Engineer: A tyrosine on a target helix stands out in this site, with phenylalanines and a methionine-bearing loop nearby. The target is the UPF0102 protein SAMN02745196_00321: MKCFNKSIGSYGEDLAENYLRNLGYIILDKNFRCNLGEIDLVCKYKDIICFIEVKSRFSNNFGYPCESIGIAKQNQLIRLSKYYITKFNLRNFNCRFDALEVSFDMNYSTPIINFIQDAFRLY

The starting design is an 89-residue minibinder: LLLEKKLGEKVFKELKKKSKAYAEKEDLFGLIKTAEFKKAGEKLAKELTPEQKKEAMQDAKDQKGKDEFLYMVIMILMLSVLHVNMEQQ

Predicted starting complex, target first:
Amino acid sequence: MKCFNKSIGSYGEDLAENYLRNLGYIILDKNFRCNLGEIDLVCKYKDIICFIEVKSRFSNNFGYPCESIGIAKQNQLIRLSKYYITKFNLRNFNCRFDALEVSFDMNYSTPIINFIQDAFRLY
Amino acid sequence: LLLEKKLGEKVFKELKKKSKAYAEKEDLFGLIKTAEFKKAGEKLAKELTPEQKKEAMQDAKDQKGKDEFLYMVIMILMLSVLHVNMEQQ
Repeated sequence: MKCFNKSIGSYGEDLAENYLRNLGYIILDKNFRCNLGEIDLVCKYKDIICFIEVKSRFSNNFGYPCESIGIAKQNQLIRLSKYYITKFNLRNFNCRFDALEVSFDMNYSTPIINFIQDAFRLY
Repeated sequence: LLLEKKLGEKVFKELKKKSKAYAEKEDLFGLIKTAEFKKAGEKLAKELTPEQKKEAMQDAKDQKGKDEFLYMVIMILMLSVLHVNMEQQ
């Protein structure tokens, strides 16, 4: 169901935001959209601009093991990052592309976050 | 349904009605934060055994492809259990 999937994604993104803030990340943008696509979270950590893909899932009934970010999505994120960096004049910062998985597994008492820094590289 | 038995028919019916209103707004995350769902989540977090959690998830699976709204309600209630546990830590 489309409405349910949107709600799970939105809740997962809120959990991700709180997790990142607790690690000292500064949230620059949420759900940044343009004609090139969408970035789930854009954060700053020290002198690094992080472009973060957030995935949320229920295990056991709806989830498969989290897959890495596919090539098509990687290329989209690269184009979006260049647009973002130019638009907000952030050329002096290094960039990183991260993945963050939020799992809602009833075998655990709380949601589980798996944060994968540097999930793929430009070079 | 296990969750209907646990919560009672009247409470479950009201939760379904509230779920419908929030689904029409596409704001099911806001639903988890309501007093009604927090109360239901607290009750279920205290009362559901691991076996009953599996039964509730099977009930949801049985509704998927059949009654998608009921499937959604069950899944949001189970999410509410996780949310309550998270806030208590």

Analyst: All structures here are computed, and each change in binding reflects how a prediction model rates the variant's interface, with nothing measured.

Engineer: The first step edits the binder with K61N and L82I. What happens?

Analyst: Lys61 has no steady partner, while Leu82, on binder helix 6, nestles among target Phe104, Met106, Ser109, Thr110 and Pro111. The pair scores below the start, which remains the template. No reliable pose emerges; isoleucine's branching near the backbone may fit that pocket poorly.

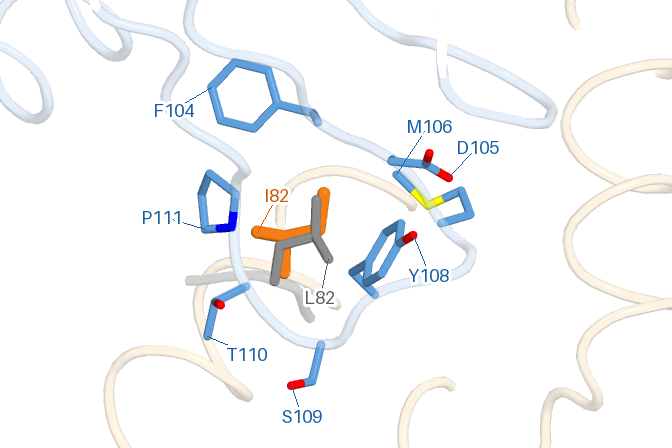
L82I near target Phe104, Met106 and Pro111, with the old side chain gray, the new one orange and target residues blue. Here and below, any dashes link polar atoms that lie close in one sampled model; a bond that most other predictions lack is treated as absent in the text.

Engineer: What about F29K with H83I?

Analyst: Both original residues lean on target Tyr11, and His83 also hydrogen-bonds to it. The edits are expected to hurt. The binder's placement becomes uncertain, plausibly because the tyrosine loses ring partners and a hydrogen bond together.

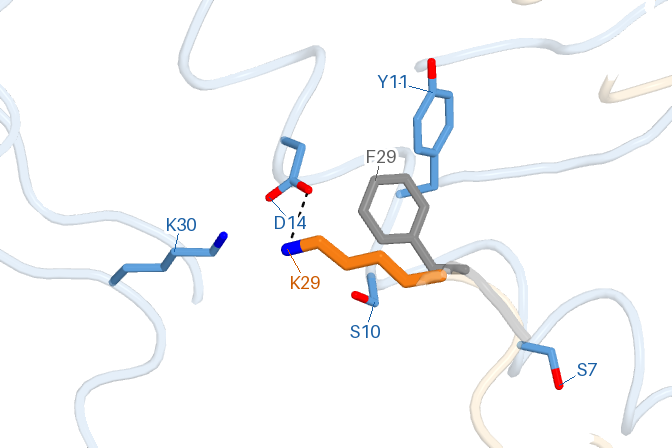
F29K beside target Tyr11 and Asp14.

Engineer: And F29S with G65D?

Analyst: Phe29 rests on target Tyr11, and Gly65 makes no lasting contact. This is a predicted gain, and both edits enter the template. Ser29 hydrogen-bonds to target Asp14, while Asp65 finds no partner. A small hydroxyl suits a neighboring carboxylate, though the edits aren't tested separately.

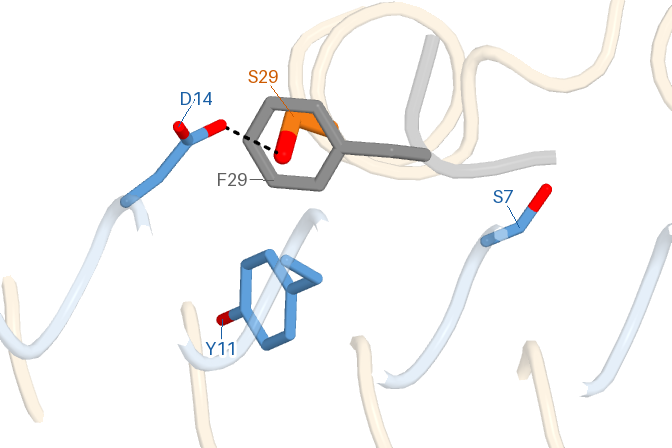
F29S with target Ser7, Tyr11 and Asp14.

Engineer: How do L28F and M57R fare?

Analyst: In this template Leu28 lies against target Ser7 and Ile8, and Met57 against target Met106. The variant is predicted to bind far more weakly. Its pose is unresolved, but the ring may crowd the target helix, and arginine puts charge beside a nonpolar side chain.

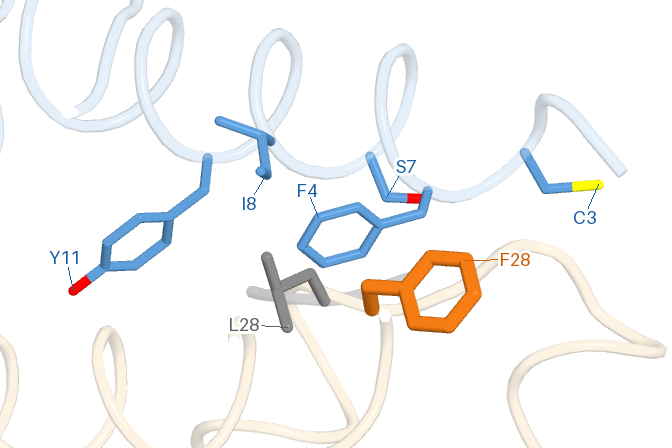
L28F near target Phe4, Ser7 and Ile8.

Engineer: What comes of K53F and L82F?

Analyst: Lys53 grazes target Met106, and Leu82 occupies the pocket beside target Phe104. The result is a large predicted loss, with no dependable placement. Phenylalanine could be too bulky for that pocket.

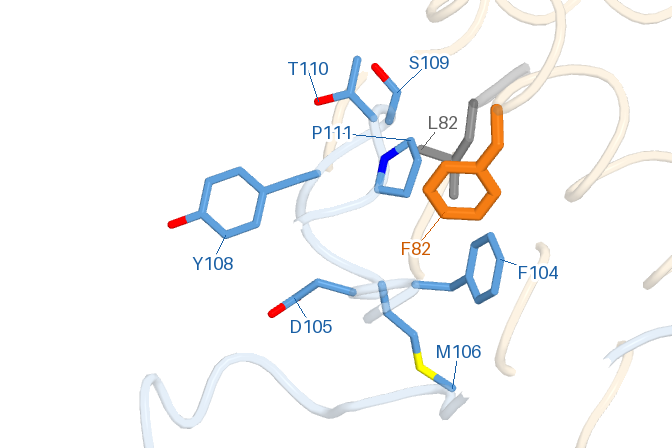
L82F among target Phe104, Met106 and Pro111.

Engineer: Next, Y71F and V73A?

Analyst: Tyr71 brushes target Phe4, and Val73 has no regular contact. This scores about level with the template, so neither edit is kept. Phe71 packs against target Met1 and Phe4, while contacts elsewhere both appear and vanish, perhaps cancelling out. The hydroxyl seems dispensable.

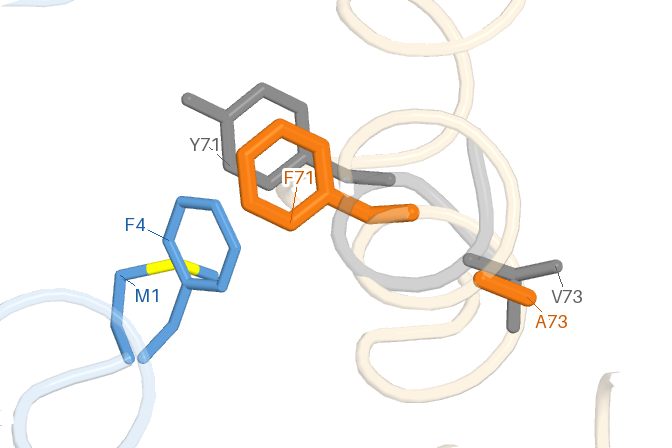
Y71F and V73A with target Met1 and Phe4.

Engineer: What do D27L and L79A do?

Analyst: Asp27, in a binder loop, just reaches target Ser7; Leu79 presses on target Phe58 and Phe104. The variant scores below the template. Leu27 only skims target Ser7 and Ser10, and Ala79 hardly reaches Phe58, suggesting that alanine leaves the aromatic patch poorly covered.

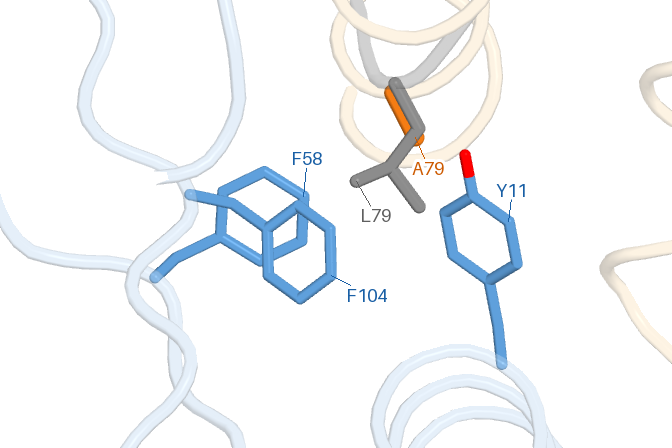
L79A facing target Tyr11, Phe58 and Phe104.

Engineer: And L82R with Q89N?

Analyst: Leu82 sits in its pocket, and the terminal Gln89 lightly meets target Thr110. These edits are expected to hurt badly. No trustworthy pose results; burying arginine's charge among largely nonpolar groups is a likely cost.

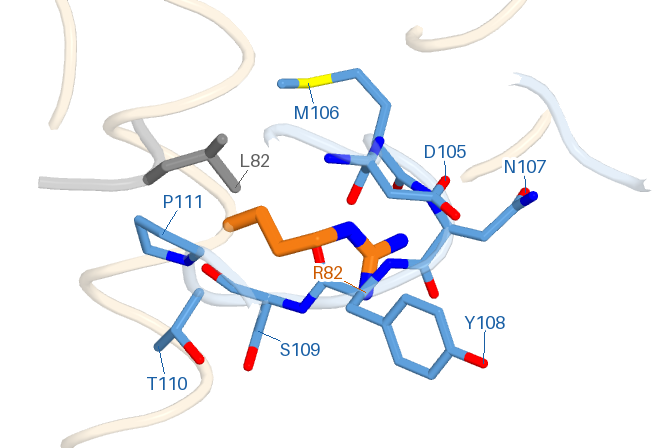
L82R, overlaid on the earlier pose, near target Met106, Ser109 and Pro111.

Engineer: Suppose the edits are M57F and M78R?

Analyst: Both binder methionines contact target Met106. Replacing them brings a large predicted loss and leaves the arrangement uncertain. Flexible nonpolar chains probably mould around Met106 better than a rigid ring and a charged group.

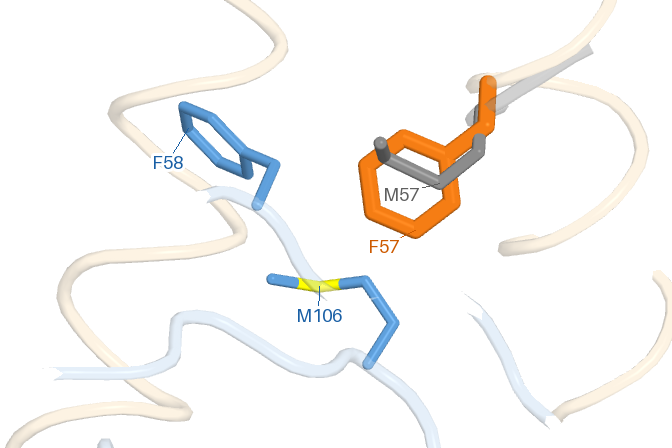
M57F, placed on the earlier pose, with target Phe58 and Met106.

Engineer: What about L28F paired with L82E?

Analyst: Leu28 meets target Ser7 and Ile8, while Leu82 sits against the target's Met106 loop. The pair scores far below the template, without a settled pose. Crowding at the helix, a buried carboxylate, or both could be responsible.

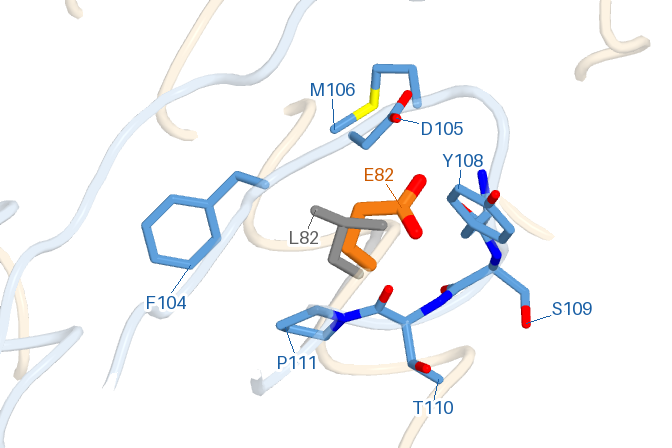
L82E, superimposed on the earlier pose, among target Phe104, Met106 and Pro111.

Engineer: How about M72L and L82M?

Analyst: Met72 covers target Met1 and Phe4, and Leu82 has its usual pocket. This variant is predicted to bind more weakly. Leu72 keeps only Phe4, and Met82 trades target Ser109 for Asp105. Both replacements are nonpolar, so shape apparently matters too.

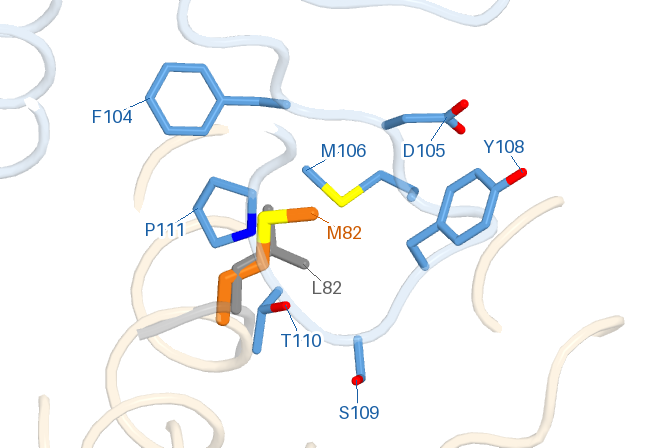
L82M beside target Phe104, Asp105 and Ser109.

Engineer: What happens with S29F and E68L?

Analyst: Ser29 hydrogen-bonds to target Asp14, and Glu68 lies against target Met1. The step is a predicted loss. Phe29 returns to target Tyr11 without that bond, Leu68 still meets Met1, and binder Met86 loses target Thr110. This supports serine at position 29, although E68L clouds the comparison.

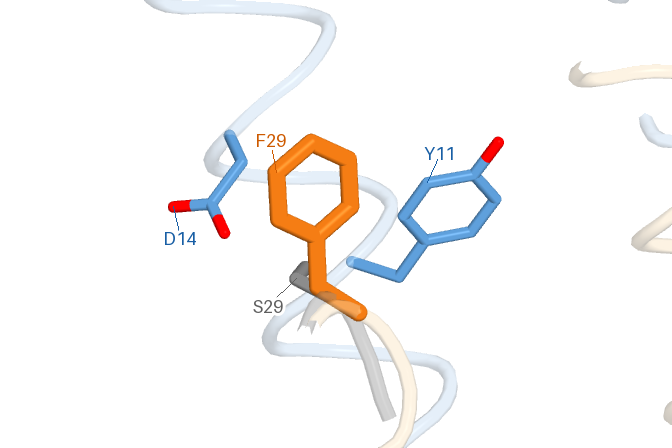
S29F with target Tyr11 and Asp14.

Engineer: And L28Y with I32R?

Analyst: Both positions are on binder helix 3, with Leu28 against target Ser7 and Ile8, and Ile32 against target Tyr11. The edits are expected to hurt greatly. The binder cannot be placed reliably; tyrosine may be too large at 28, and arginine may cover the target ring poorly.

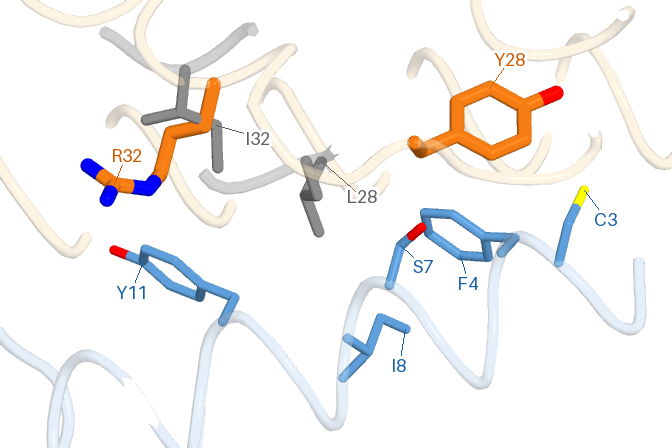
L28Y and I32R, overlaid on the earlier pose, near target Ser7, Ile8 and Tyr11.

Engineer: What follows from K53E and K54D?

Analyst: These helix 5 lysines only graze the target, at Met106 and Asn107 respectively. The variant scores far below the template and has no clear pose. Such light contacts don't explain it, though reversing both charges could disturb the helix or its electrostatic match to the target.

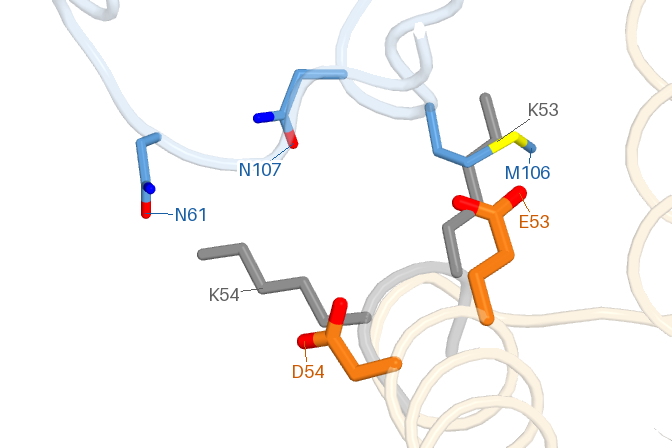
K53E and K54D near target Asn61, Met106 and Asn107.

Engineer: Then L28S and L79V?

Analyst: Leu28 contacts target Ser7 and Ile8, and Leu79 target Phe58 and Phe104. The predicted loss is large. The binder adopts a different pose, with Ser28 lacking a steady partner and Val79 against target Phe58 and Met106. Shortening both leucines probably removes packing that sets the orientation.

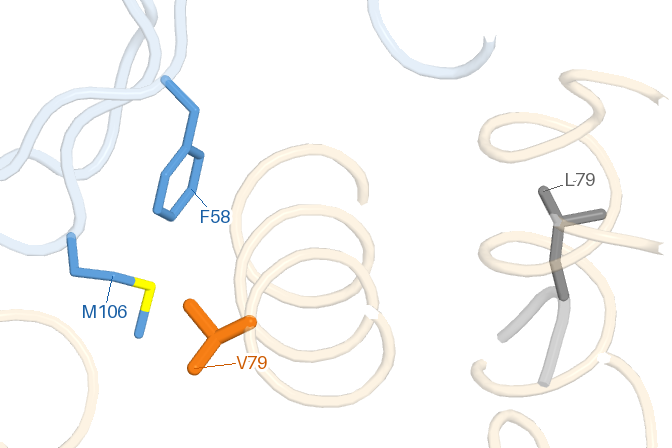
L79V with target Phe58 and Met106, the old binder laid onto the new pose.

Engineer: How do A23W and N85Y compare?

Analyst: Ala23 skims target Cys3, while Asn85 rests on target Ser109 and hydrogen-bonds to its backbone. The variant is predicted to bind much more weakly. Trp23 reaches target Lys2, and Tyr85 still touches Ser109, but the hydrogen bond disappears and binder Leu82 loses Ser109. Added bulk seemingly cannot replace that polar link.

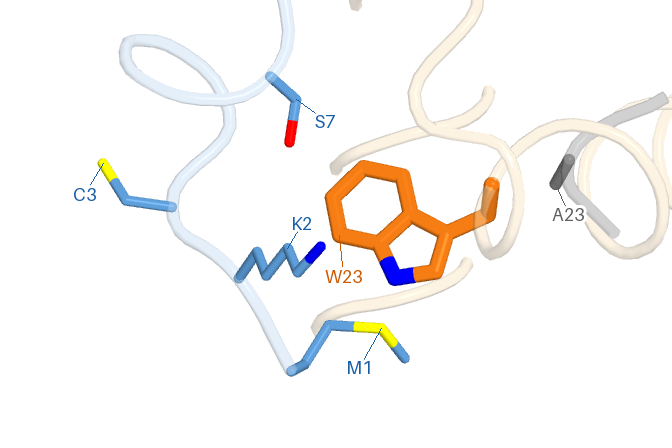
A23W beside target Lys2 and Cys3.

Engineer: What about I32F and K53I?

Analyst: Ile32 lies on target Tyr11, and Lys53 scarcely reaches target Met106. This is a large predicted gain, and both edits join the template. Phe32 packs against Tyr11 and Ile53 against Met106. Binder Leu79 also gains Tyr11, while binder Glu26 leaves target Cys3 for Ser7 and a backbone hydrogen bond with Ser10. Broader nonpolar coverage at both spots is a plausible reason, with neither edit isolated.

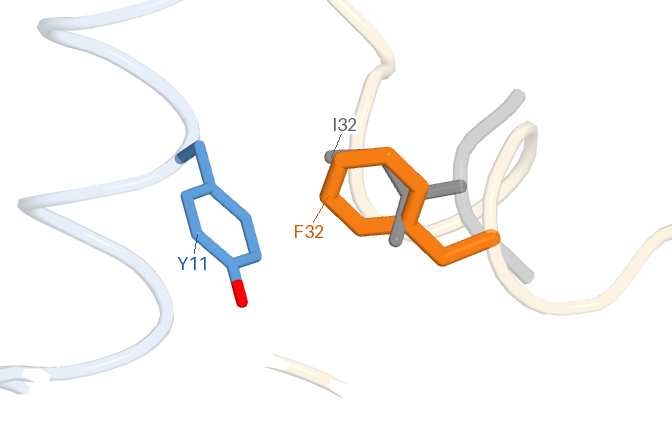
I32F beside target Tyr11.

Engineer: And L79Y with H83V?

Analyst: Leu79 now touches target Tyr11, Phe58 and Phe104, and His83 hydrogen-bonds to that tyrosine. The pair scores far below the new template, with no convincing pose. Tyr79 may overfill the space, and valine's side chain cannot supply the bond.

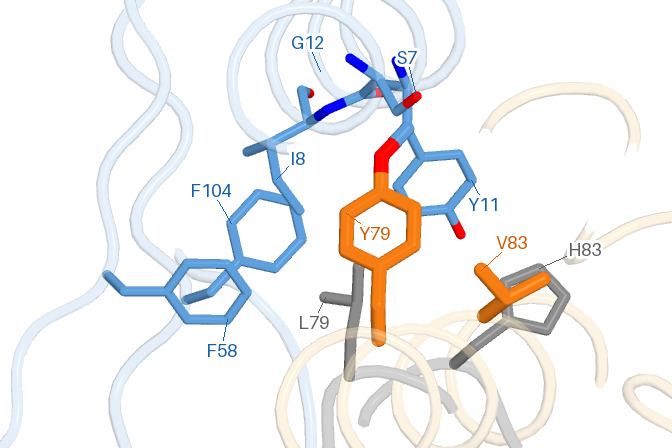
L79Y and H83V among target Tyr11, Phe58 and Phe104.

Engineer: What do I76Y and V81H give?

Analyst: Ile76 sits against target Phe4, and Val81 brushes target Ser109. The edits bring a large predicted loss. The geometry is uncertain, but larger, more polar rings might keep helix 6 from seating.

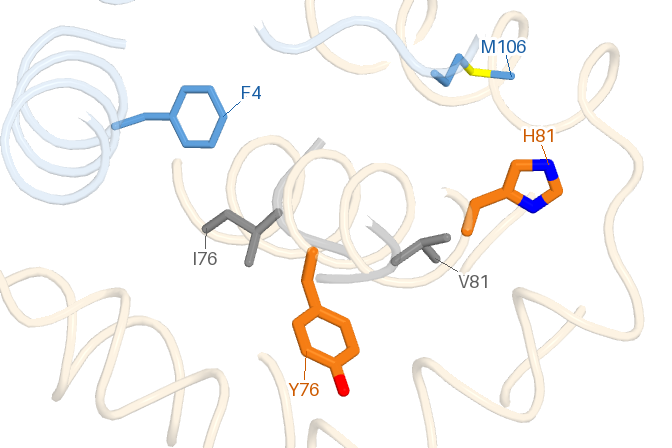
I76Y and V81H with target Phe4 and Met106.

Engineer: Which design comes out best overall?

Analyst: The template carrying F29S, G65D, I32F and K53I, which is predicted to bind far more tightly than the start and has a confidently modelled interface: LLLEKKLGEKVFKELKKKSKAYAEKEDLSGLFKTAEFKKAGEKLAKELTPEQIKEAMQDAKDQKDKDEFLYMVIMILMLSVLHVNMEQQ

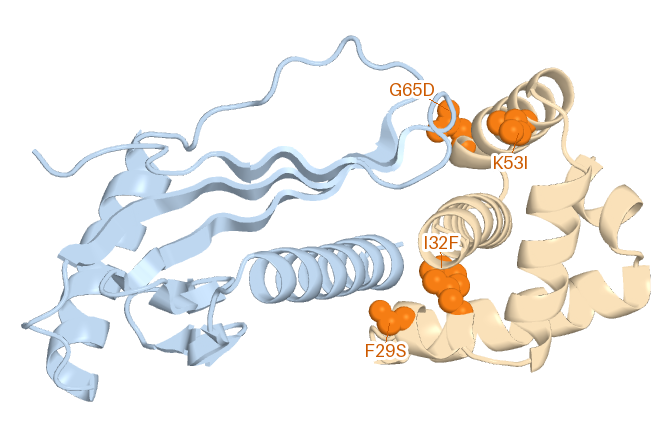
The final complex, with the target pale blue, the binder pale orange and side chains that differ from the start as orange spheres.

Engineer: So what does this target want from a binder?

Analyst: The predictions favor a closely fitted nonpolar face. Binder Leu28 lies along the target helix, Leu79 among the aromatic rings, and Leu82 in the pocket by target Phe104 and Pro111. Every variant replacing one of these leucines scores below its template, although always with a second edit. Binder Met72, Met75 and Ile76 cover target Phe4, while binder Ile53, Met57 and Met78 surround target Met106.

They also favor ring partners for target Tyr11, supplied by binder Phe32 and the hydrogen-bonding His83, and small polar side chains at the edges: binder Ser29 for target Asp14, and binder Asn85 for the backbone of target Ser109. They argue against swapping the leucines for rings or shorter chains, putting charge into the pocket or beside Met106, and giving up those hydrogen bonds for bulk.